Variants of a minibinder against Bacillus subtilis Sfp

The target was the 4'-phosphopantetheinyl transferase Sfp: MKIYGIYMDRPLSQEENERFMSFISPEKREKCRRFYHKEDAHRTLLGDVLVRSVISRQYQLDKSDIRFSTQEYGKPCIPDLPDAHFNISHSGRWVICAFDSQPIGIDIEKTKPISLEIAKRFFSKTEYSDLLAKDKDEQTDYFYHLWSMKESFIKQEGKGLSLPLDSFSVRLHQDGQVSIELPDSHSPCYIKTYEVDPGYKMAVCAAHPDFPEDITMVSYEELL

The starting design was an 85-residue helical minibinder: MDSVERYVVVYDLAEVAEKAGNQEVANEVKEIFEKNDEEFFELFKELGELVLDLAEEYGDEELIQRAKDTIAKFEELEEEERASQ

This is the structural model for those sequences.
Amino acid sequence: MKIYGIYMDRPLSQEENERFMSFISPEKREKCRRFYHKEDAHRTLLGDVLVRSVISRQYQLDKSDIRFSTQEYGKPCIPDLPDAHFNISHSGRWVICAFDSQPIGIDIEKTKPISLEIAKRFFSKTEYSDLLAKDKDEQTDYFYHLWSMKESFIKQEGKGLSLPLDSFSVRLHQDGQVSIELPDSHSPCYIKTYEVDPGYKMAVCAAHPDFPEDITMVSYEELL
Amino acid sequence: MDSVERYVVVYDLAEVAEKAGNQEVANEVKEIFEKNDEEFFELFKELGELVLDLAEEYGDEELIQRAKDTIAKFEELEEEERASQ
């Protein structure tokens, strides 16, 4: 299992943007040019190029030869490399990607004030109880811990929103361990949180517990 | 756009399509959740109109109102996104 992160500490230069655009598909280039906000375009571009860079190195391919597709519920995949499992997430200044030999999910969320009624509506009863038991000043952070852990699981399953959020329960323990309650028929899965930035919550869900201790940071230069 | 708020409007619109008897459209709505913001705003507008039409053809006043409320909530979120510029 390998986990990479880009922190967007500055905008892409015009030269960097043109170079990265040359690696991606003509369709994706056109989509990126139509973005209203340049930051959204840069996040999307960096996510695509990050996956291309990791896969191209691992399989000894040219970045531009990697062809992306989507699964039934929108999860990106590489049909020519069915054993190359990956998942992408971005929020705010972060672009992250996870890679494994088995299905993997990753999620990162910039935190903001949010209505806890959303948790009452969509989270399990156990999770909502755990949330309400937190001190009020910790509730937003714990909401986004729950959200990112649950999204990482859904993305690892690859069933999108067809999987109800209240059909399973996650818990972040005080020691930093994560437990997940699943039906007995479900294959084992494991979740780890990463503290990459105080304003964000991040989780990875995988089919085995061999998580790296830290994520690997990647610079724009390393992607060129 | 905040992914939690996006989840709420996508879920609500997909549920209307499903209850109006069109699982294929419900699945199309669910697929837009993972799209980038620009694609999401464009696709949600198109699917919102489609789902409202399905609810009207189905003839359930509660489903029609749920589709309208969901579209109105989406429009508020889109306006807030533009205002943050």
């Amino acid at each position: 299992m390998k986990i990479y992160g880009i922190y967007m500490d500055r905008p892409l230069s015009q030269e960097e943007n043109e170079r990265f655009m040359s690696f991606i598909s003509p369709e994706k280039r056109e989509k990126c040019r139509r973005f209203y906000h340049k930051e959204d375009a840069h996040r999307t571009l960096l996510g695509d190029v990050l996956v291309r860079s990791v896969i191209s190195r691992q399989y000894q391919l040219d970045k531009s030869d990697i062809r992306f597709s989507t699964q039934e519920y929108g999860k990106p995949c590489i049909p020519d490399l069915p054993d190359a499992h990956f998942n992408i997430s971005h929020s705010g200044r972060w672009v992250i990607c996870a890679f494994d030999s088995q299905p993997i999910g990753i999620d990162i969320e910039k935190t903001k004030p949010i209505s806890l009624e959303i948790a009452k509506r969509f989270f399990s009863k156990t999770e909502y109880s755990d949330l309400l038991a937190k001190d009020k000043d910790e509730q937003t952070d714990y909401f986004y811990h729950l959200w990112s852990m649950k999204e990482s699981f859904i993305k690892q399953e690859g069933k999108g929103l067809s999987l109800p959020l209240d059909s399973f329960s996650v818990r972040l323990h005080q020691d930093g361990q994560v437990s997940i309650e699943l039906p007995d028929s479900h294959s084992p899965c494991y979740i780890k949180t990463y503290e990459v930035d105080p304003g964000y919550k991040m989780a990875v869900c995988a089919a085995h517990p061999d998580f790296p201790e830290d994520i690997t940071m990647v610079s724009y230069e390393e992607l060129l | 756009m905040d992914s939690v708020e996006r989840y709420v409007v996508v879920y609500d619109l997909a549920e209307v399509a499903e209850k109006a008897g069109n699982q294929e459209v419900a699945n199309e709505v669910k697929e837009i959740f993972e799209k980038n913001d620009e694609e999401f705003f464009e696709l949600f507008k198109e699917l919102g109109e489609l789902v409202l039409d399905l609810a009207e053809e189905y003839g359930d006043e509660e489903l029609i109102q749920r589709a309208k409320d969901t579209i109105a909530k989406f429009e508020e979120l889109e306006e807030e996104e533009r205002a943050s510029q």

The site on Sfp combined a hydrophobic surface (I114, I118, F122, F143, W147, L161, L165) with charged residues such as K112, R121 and E151. The binder's first helix laid V4 and Y7 against this surface, its second helix met L161 and E151, and its later segments reached the target's stretch from K31 to D40. All structures and binding effects here came from computation, not measurement. Each design was built on the best so far, the incumbent, and compared with it.

Within the binder, Y7Q in helix 1 and F33I in helix 2 greatly decreased predicted affinity. Y7 had rested against the target's F122, W147, L161 and L165, and F33 against E151 and L161. The variant could not be placed reliably, so the loss of aromatic surface was only a plausible explanation.

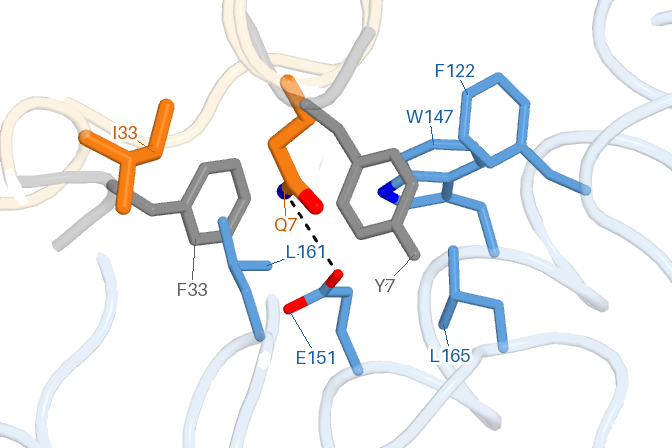
Y7Q and F33I are shown with target F122, W147, E151 and L161, with old side chains gray, new ones orange and target residues blue. In every panel, a dashed line is a polar contact in that particular model; some don't hold up in repeat predictions, and the text doesn't count them.

After F33N, E34W, E38Y and E81L, the binder showed a loss in predicted affinity. N33 kept the target's L161 but left E151, which the new loop tryptophan covered along with I154, K155 and G160. In helix 3, Y38 traded the target's F35 and Y36 for R34. The added bulk apparently did not repay what was given up.

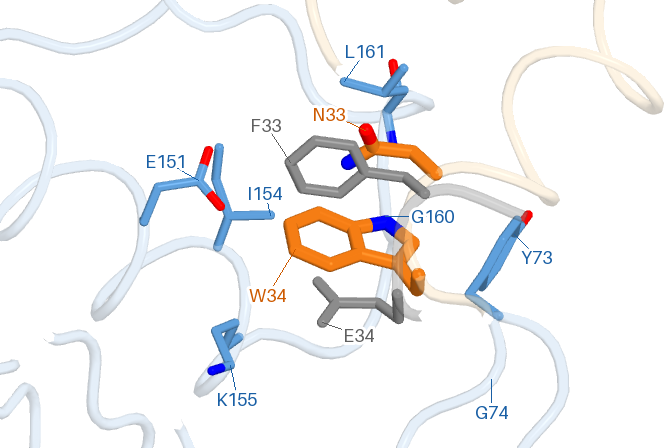
E34W and F33N are shown with target E151, I154, K155 and L161.

The modelled grip of the Y7R, V8L, K30L and G48L variant was far looser than before. R7 formed a salt bridge with the target's E151 but abandoned F122, L161 and L165, and the binder shifted. Although L8 reached the target's F122 and W147, a charged chain seemed a poor substitute for a ring on this greasy surface.

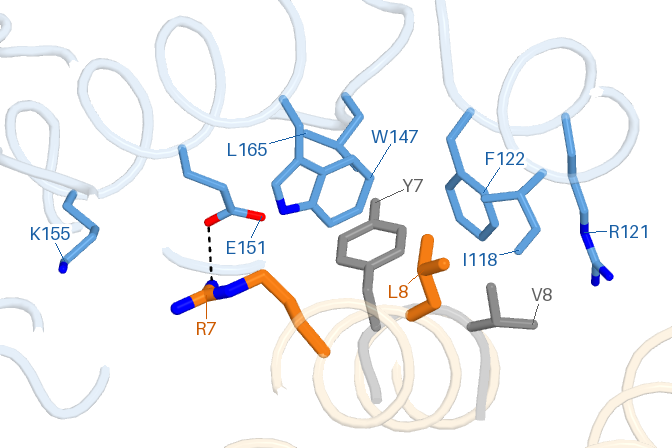
Y7R and V8L are shown with target I118, F122, W147 and E151.

Binding-wise, the V4I, F33H, E39D and E81L variant was predicted to be impaired. I4 touched the same hydrophobic residues as valine, while nearby binder V8 lost the target's I118. H33 gained a hydrogen bond to target E151, and D39 kept the salt bridge to K31. Crowding at position 4 or a more polar ring at 33 may have contributed.

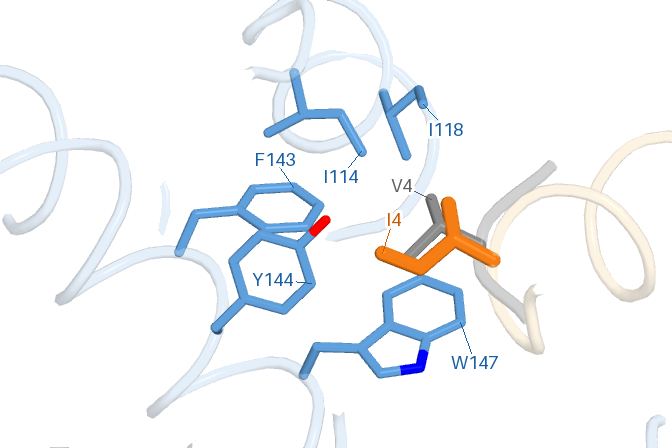
V4I is shown with target I114, I118, F143, Y144 and W147.

As a result of K73E and E81D, both in helix 4, predicted affinity increased. D81 gained a backbone hydrogen bond to the target's H37, though it remained near the like-charged D40. Position 73 had no lasting contact before or after. The shorter acid may have seated the helix better, but neither edit was tested alone. Both were carried forward.

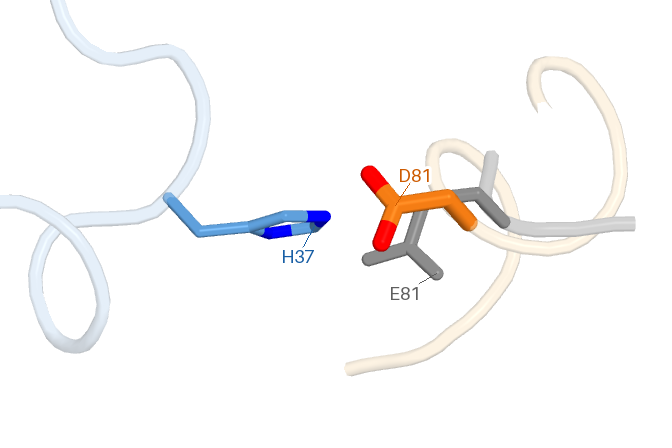
E81D is shown with target H37.

The E31R, F33Y, N36D and Q85N edits slightly increased the binder's computed affinity. In helix 2, R31 turned a glancing approach to the target's E72 into a salt bridge, and Y33 kept the ring's contacts while adding a hydrogen bond to E151. Both plausibly suited these acidic partners. In the loops, D36 stayed against target F35 and N85 drew back from H37. This design became the incumbent.

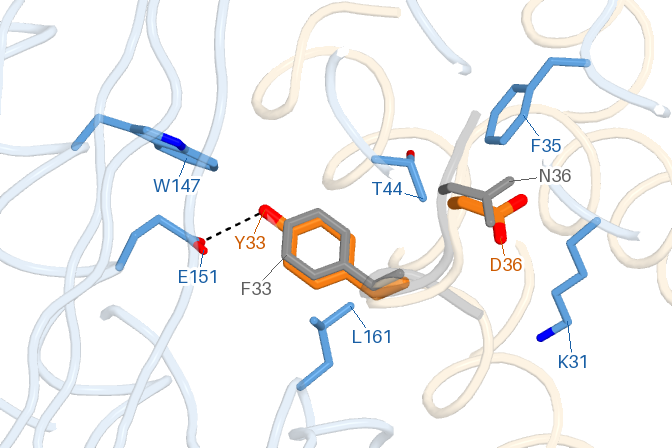
F33Y and N36D are shown with target F35, E151 and L161.

After D2Y, V4L, Y7M and R82Y, the binder showed a large loss in predicted affinity. Y2, in the opening loop, left the target's K112, and Y82 in helix 4 moved from Y36 to R34 and F35. L4 and M7 retained their hydrophobic partners, yet the binder shifted, suggesting that shape mattered here as well as greasiness.

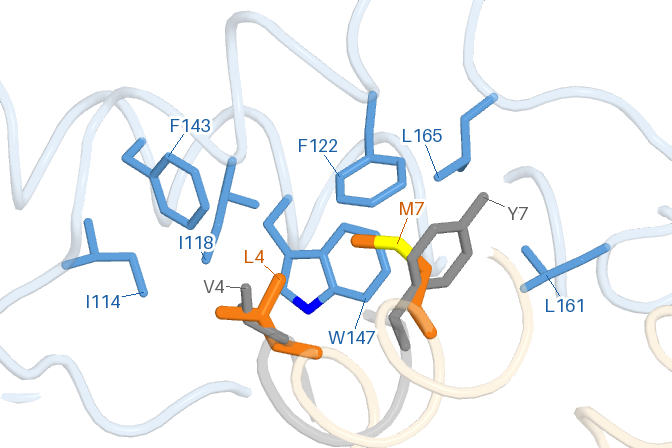
V4L and Y7M are shown with target I114, I118, F122 and W147.

The predicted grip of the Y11I and E80A variant was about as tight as before. In helix 1, I11 kept the target's F122 and added L161, while position 80 stayed out of contact. A branched hydrophobic side chain seemed an adequate stand-in for this ring, but the incumbent remained.

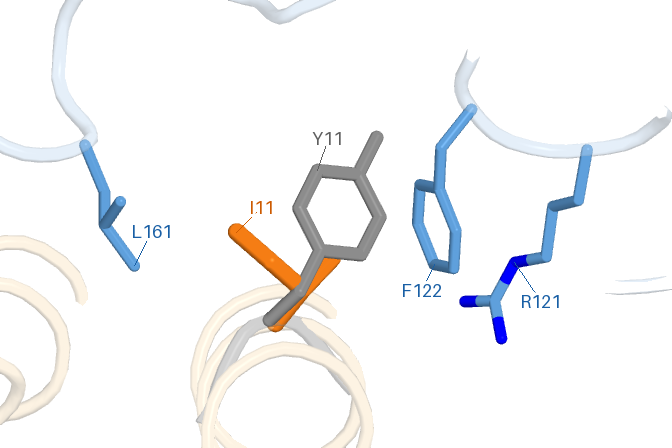
Y11I is shown with target R121, F122 and L161.

In modelled binding, the D12S and K45R variant was essentially unchanged. In helix 1, S12 replaced a salt bridge to the target's R121 with a hydrogen bond, and the binder's E15 took over the charge pairing, perhaps compensating. Position 45 did not engage the target. Neither edit was kept.

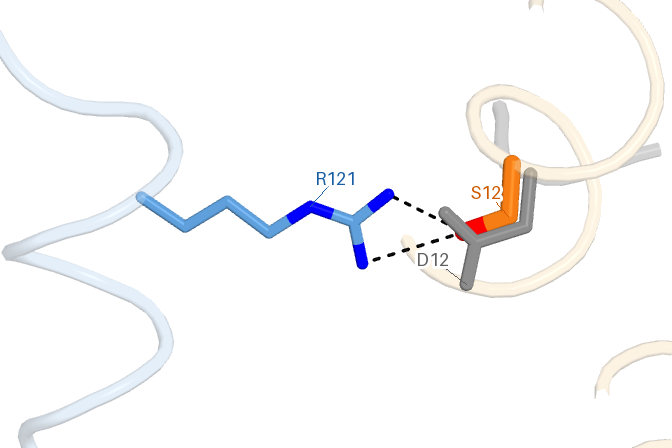
D12S is shown with target R121.

With Y11I, D12N, E28R and E34D, predicted affinity held. I11 again reached the target's F122 and L161, while N12 and binder E15 shared R121. The shorter loop residue D34 largely withdrew from target Y73 and G74, and binder V10 lost L161. Gains and losses may have cancelled, and the incumbent stood.

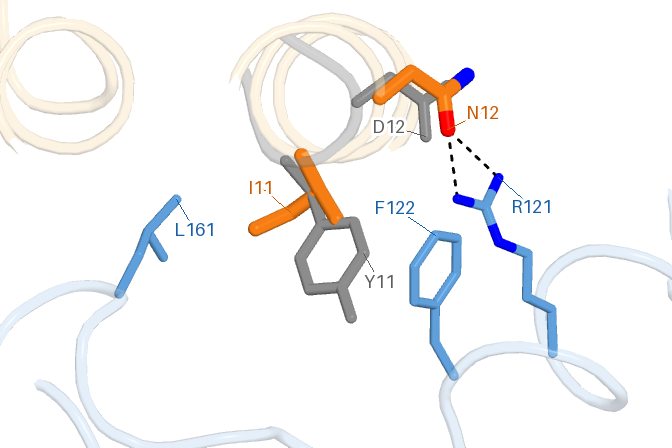
Y11I and D12N are shown with target R121, F122 and L161.

Together, Y7V, D36F, D37R and R82Y sharply decreased the binder's predicted affinity. V7 no longer reached the target's L165, F36 left F35, and binder V4 and V10 lost I114 and L161, respectively. A new salt bridge from R37 to target E151 apparently could not offset the thinner hydrophobic packing.

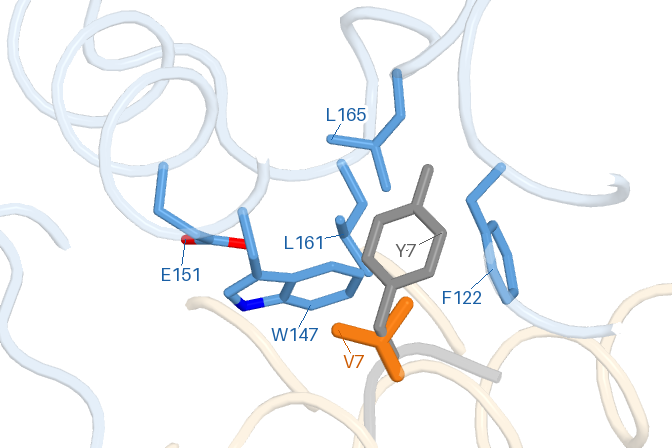
Y7V is shown with target F122, W147, L161 and L165.

After Y11S and R82Y, the binder showed a loss in computed affinity relative to the incumbent. S11 still touched the target's F122 and Y82 still touched Y36, so these contacts did not explain the result. Serine may have covered F122 too sparsely, or the withdrawal of binder D36 and E38 from target F35 may have mattered.

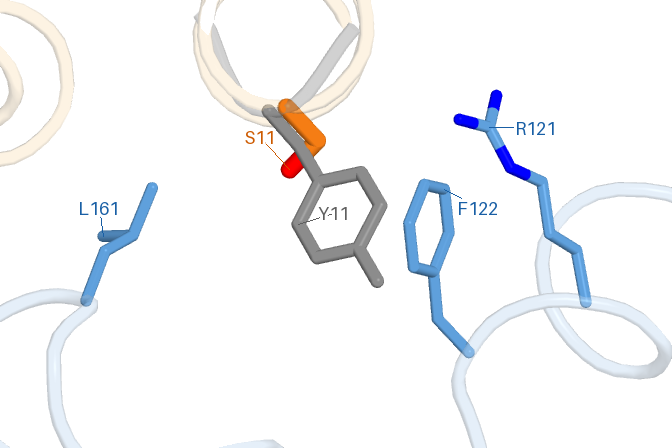
Y11S is shown with target R121, F122 and L161.

The expected grip of the S3W, Y7H, K30V and Y33L variant was much looser than before. At the start of helix 1, W3 gave up serine's hydrogen bonds to the target's E109 and W147. H7 bonded to target E151 but lost L161 and L165, while L33 lost E151. Both polar and hydrophobic anchoring probably suffered.

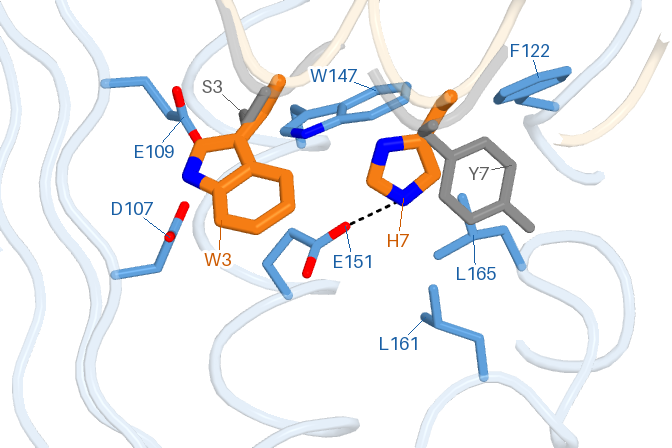
Y7H and S3W are shown with target E109, F122, W147 and E151.

Binding by the Y7R, Y33F, D37N and E42A variant was predicted to be impaired. This time R7 kept all the tyrosine's hydrophobic partners and added a salt bridge to the target's E151, while F33 lost its hold on that acid. A flexible, charged chain may have touched the same residues without fitting them as well as a ring.

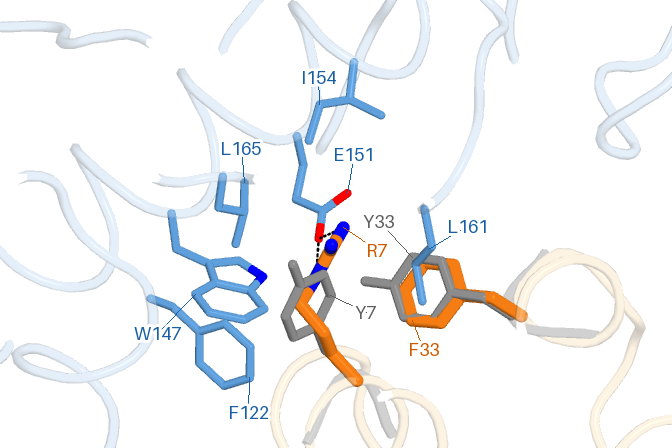
Y7R and Y33F are shown with target F122, W147, E151 and L161.

As a result of D2W, V4M, D12Y and E39T, modelled affinity fell steeply. W2 lay against the target's T111, K112 and Y144, and M4 exchanged I114 for F122. Y12 and T39 gave up salt bridges to target R121 and K31, respectively. Lost charge pairing and an overlong side chain at position 4 were both plausible causes.

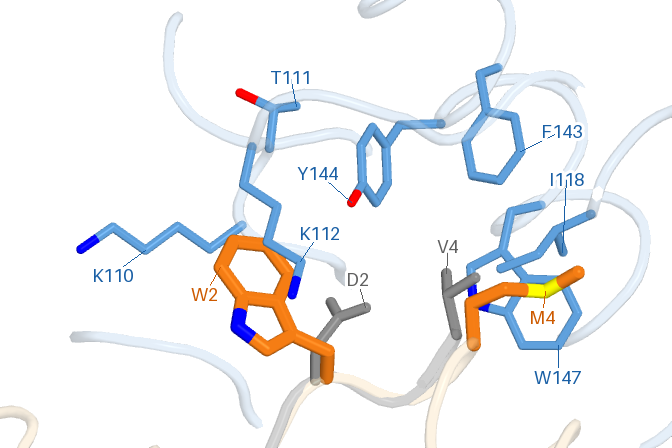
V4M and D2W are shown with target K112, I118, Y144 and W147.

Within the binder, Y11I, D12S, D37N and E79A increased predicted affinity. I11 spanned the target's F122 and L161, and S12 and binder E15 engaged R121. In helix 3, N37 removed a negative charge beside target D40, while position 79 made no lasting contact. Since Y11I and D12S had each appeared in neutral designs, relief of that repulsion was a reasonable explanation. However, D37N was never isolated and had also appeared in a losing design with Y7R. All four edits were kept.

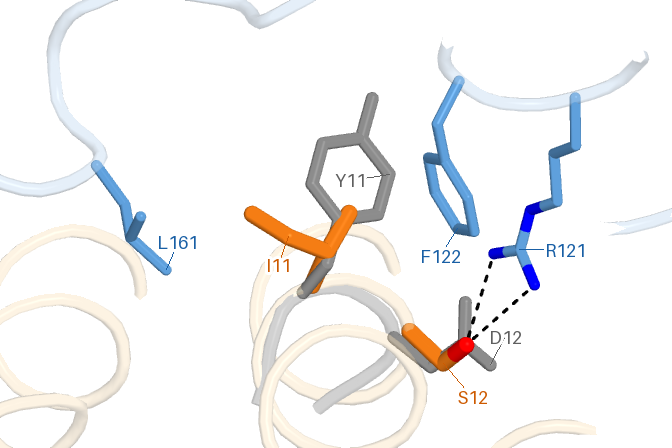
Y11I and D12S are shown with target R121, F122 and L161.

That design was the best overall, with a confidently modelled interface and far better predicted binding than the start. It carried Y11I, D12S, E31R, F33Y, N36D, D37N, K73E, E79A, E81D and Q85N: MDSVERYVVVISLAEVAEKAGNQEVANEVKRIYEKDNEEFFELFKELGELVLDLAEEYGDEELIQRAKDTIAEFEELEAEDRASN

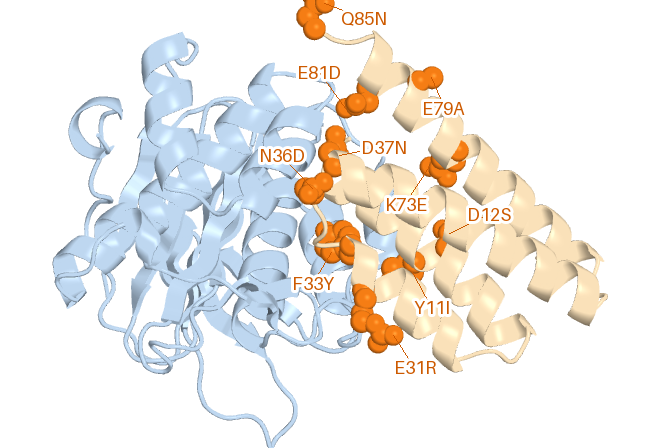
The final complex is shown with the target pale blue, the binder pale orange and side chains that differ from the start as orange spheres.

The predictions favored a binder whose first helix fitted Sfp's hydrophobic surface closely: a compact valine at 4, a tyrosine at 7 spanning the target's F122, W147, L161 and L165, and a substantial hydrophobic side chain at 11. Around that core they favored a small hydrogen-bonding residue at 3, a tyrosine at 33 for target E151 and L161, and acids at 12 or 15 for target R121 and at 39 for target K31. Arginine at 31 and 82, a neutral amide at 37 and aspartate at 81 also accompanied the best result.

The predictions disfavored every design that replaced the binder's Y7, enlarged V4 or put tyrosine at 82, although each such edit came with others. New salt bridges to the target's E151 did not rescue designs lacking Y7. The predicted gains came from keeping V4 and Y7 intact while adjusting the residues around them.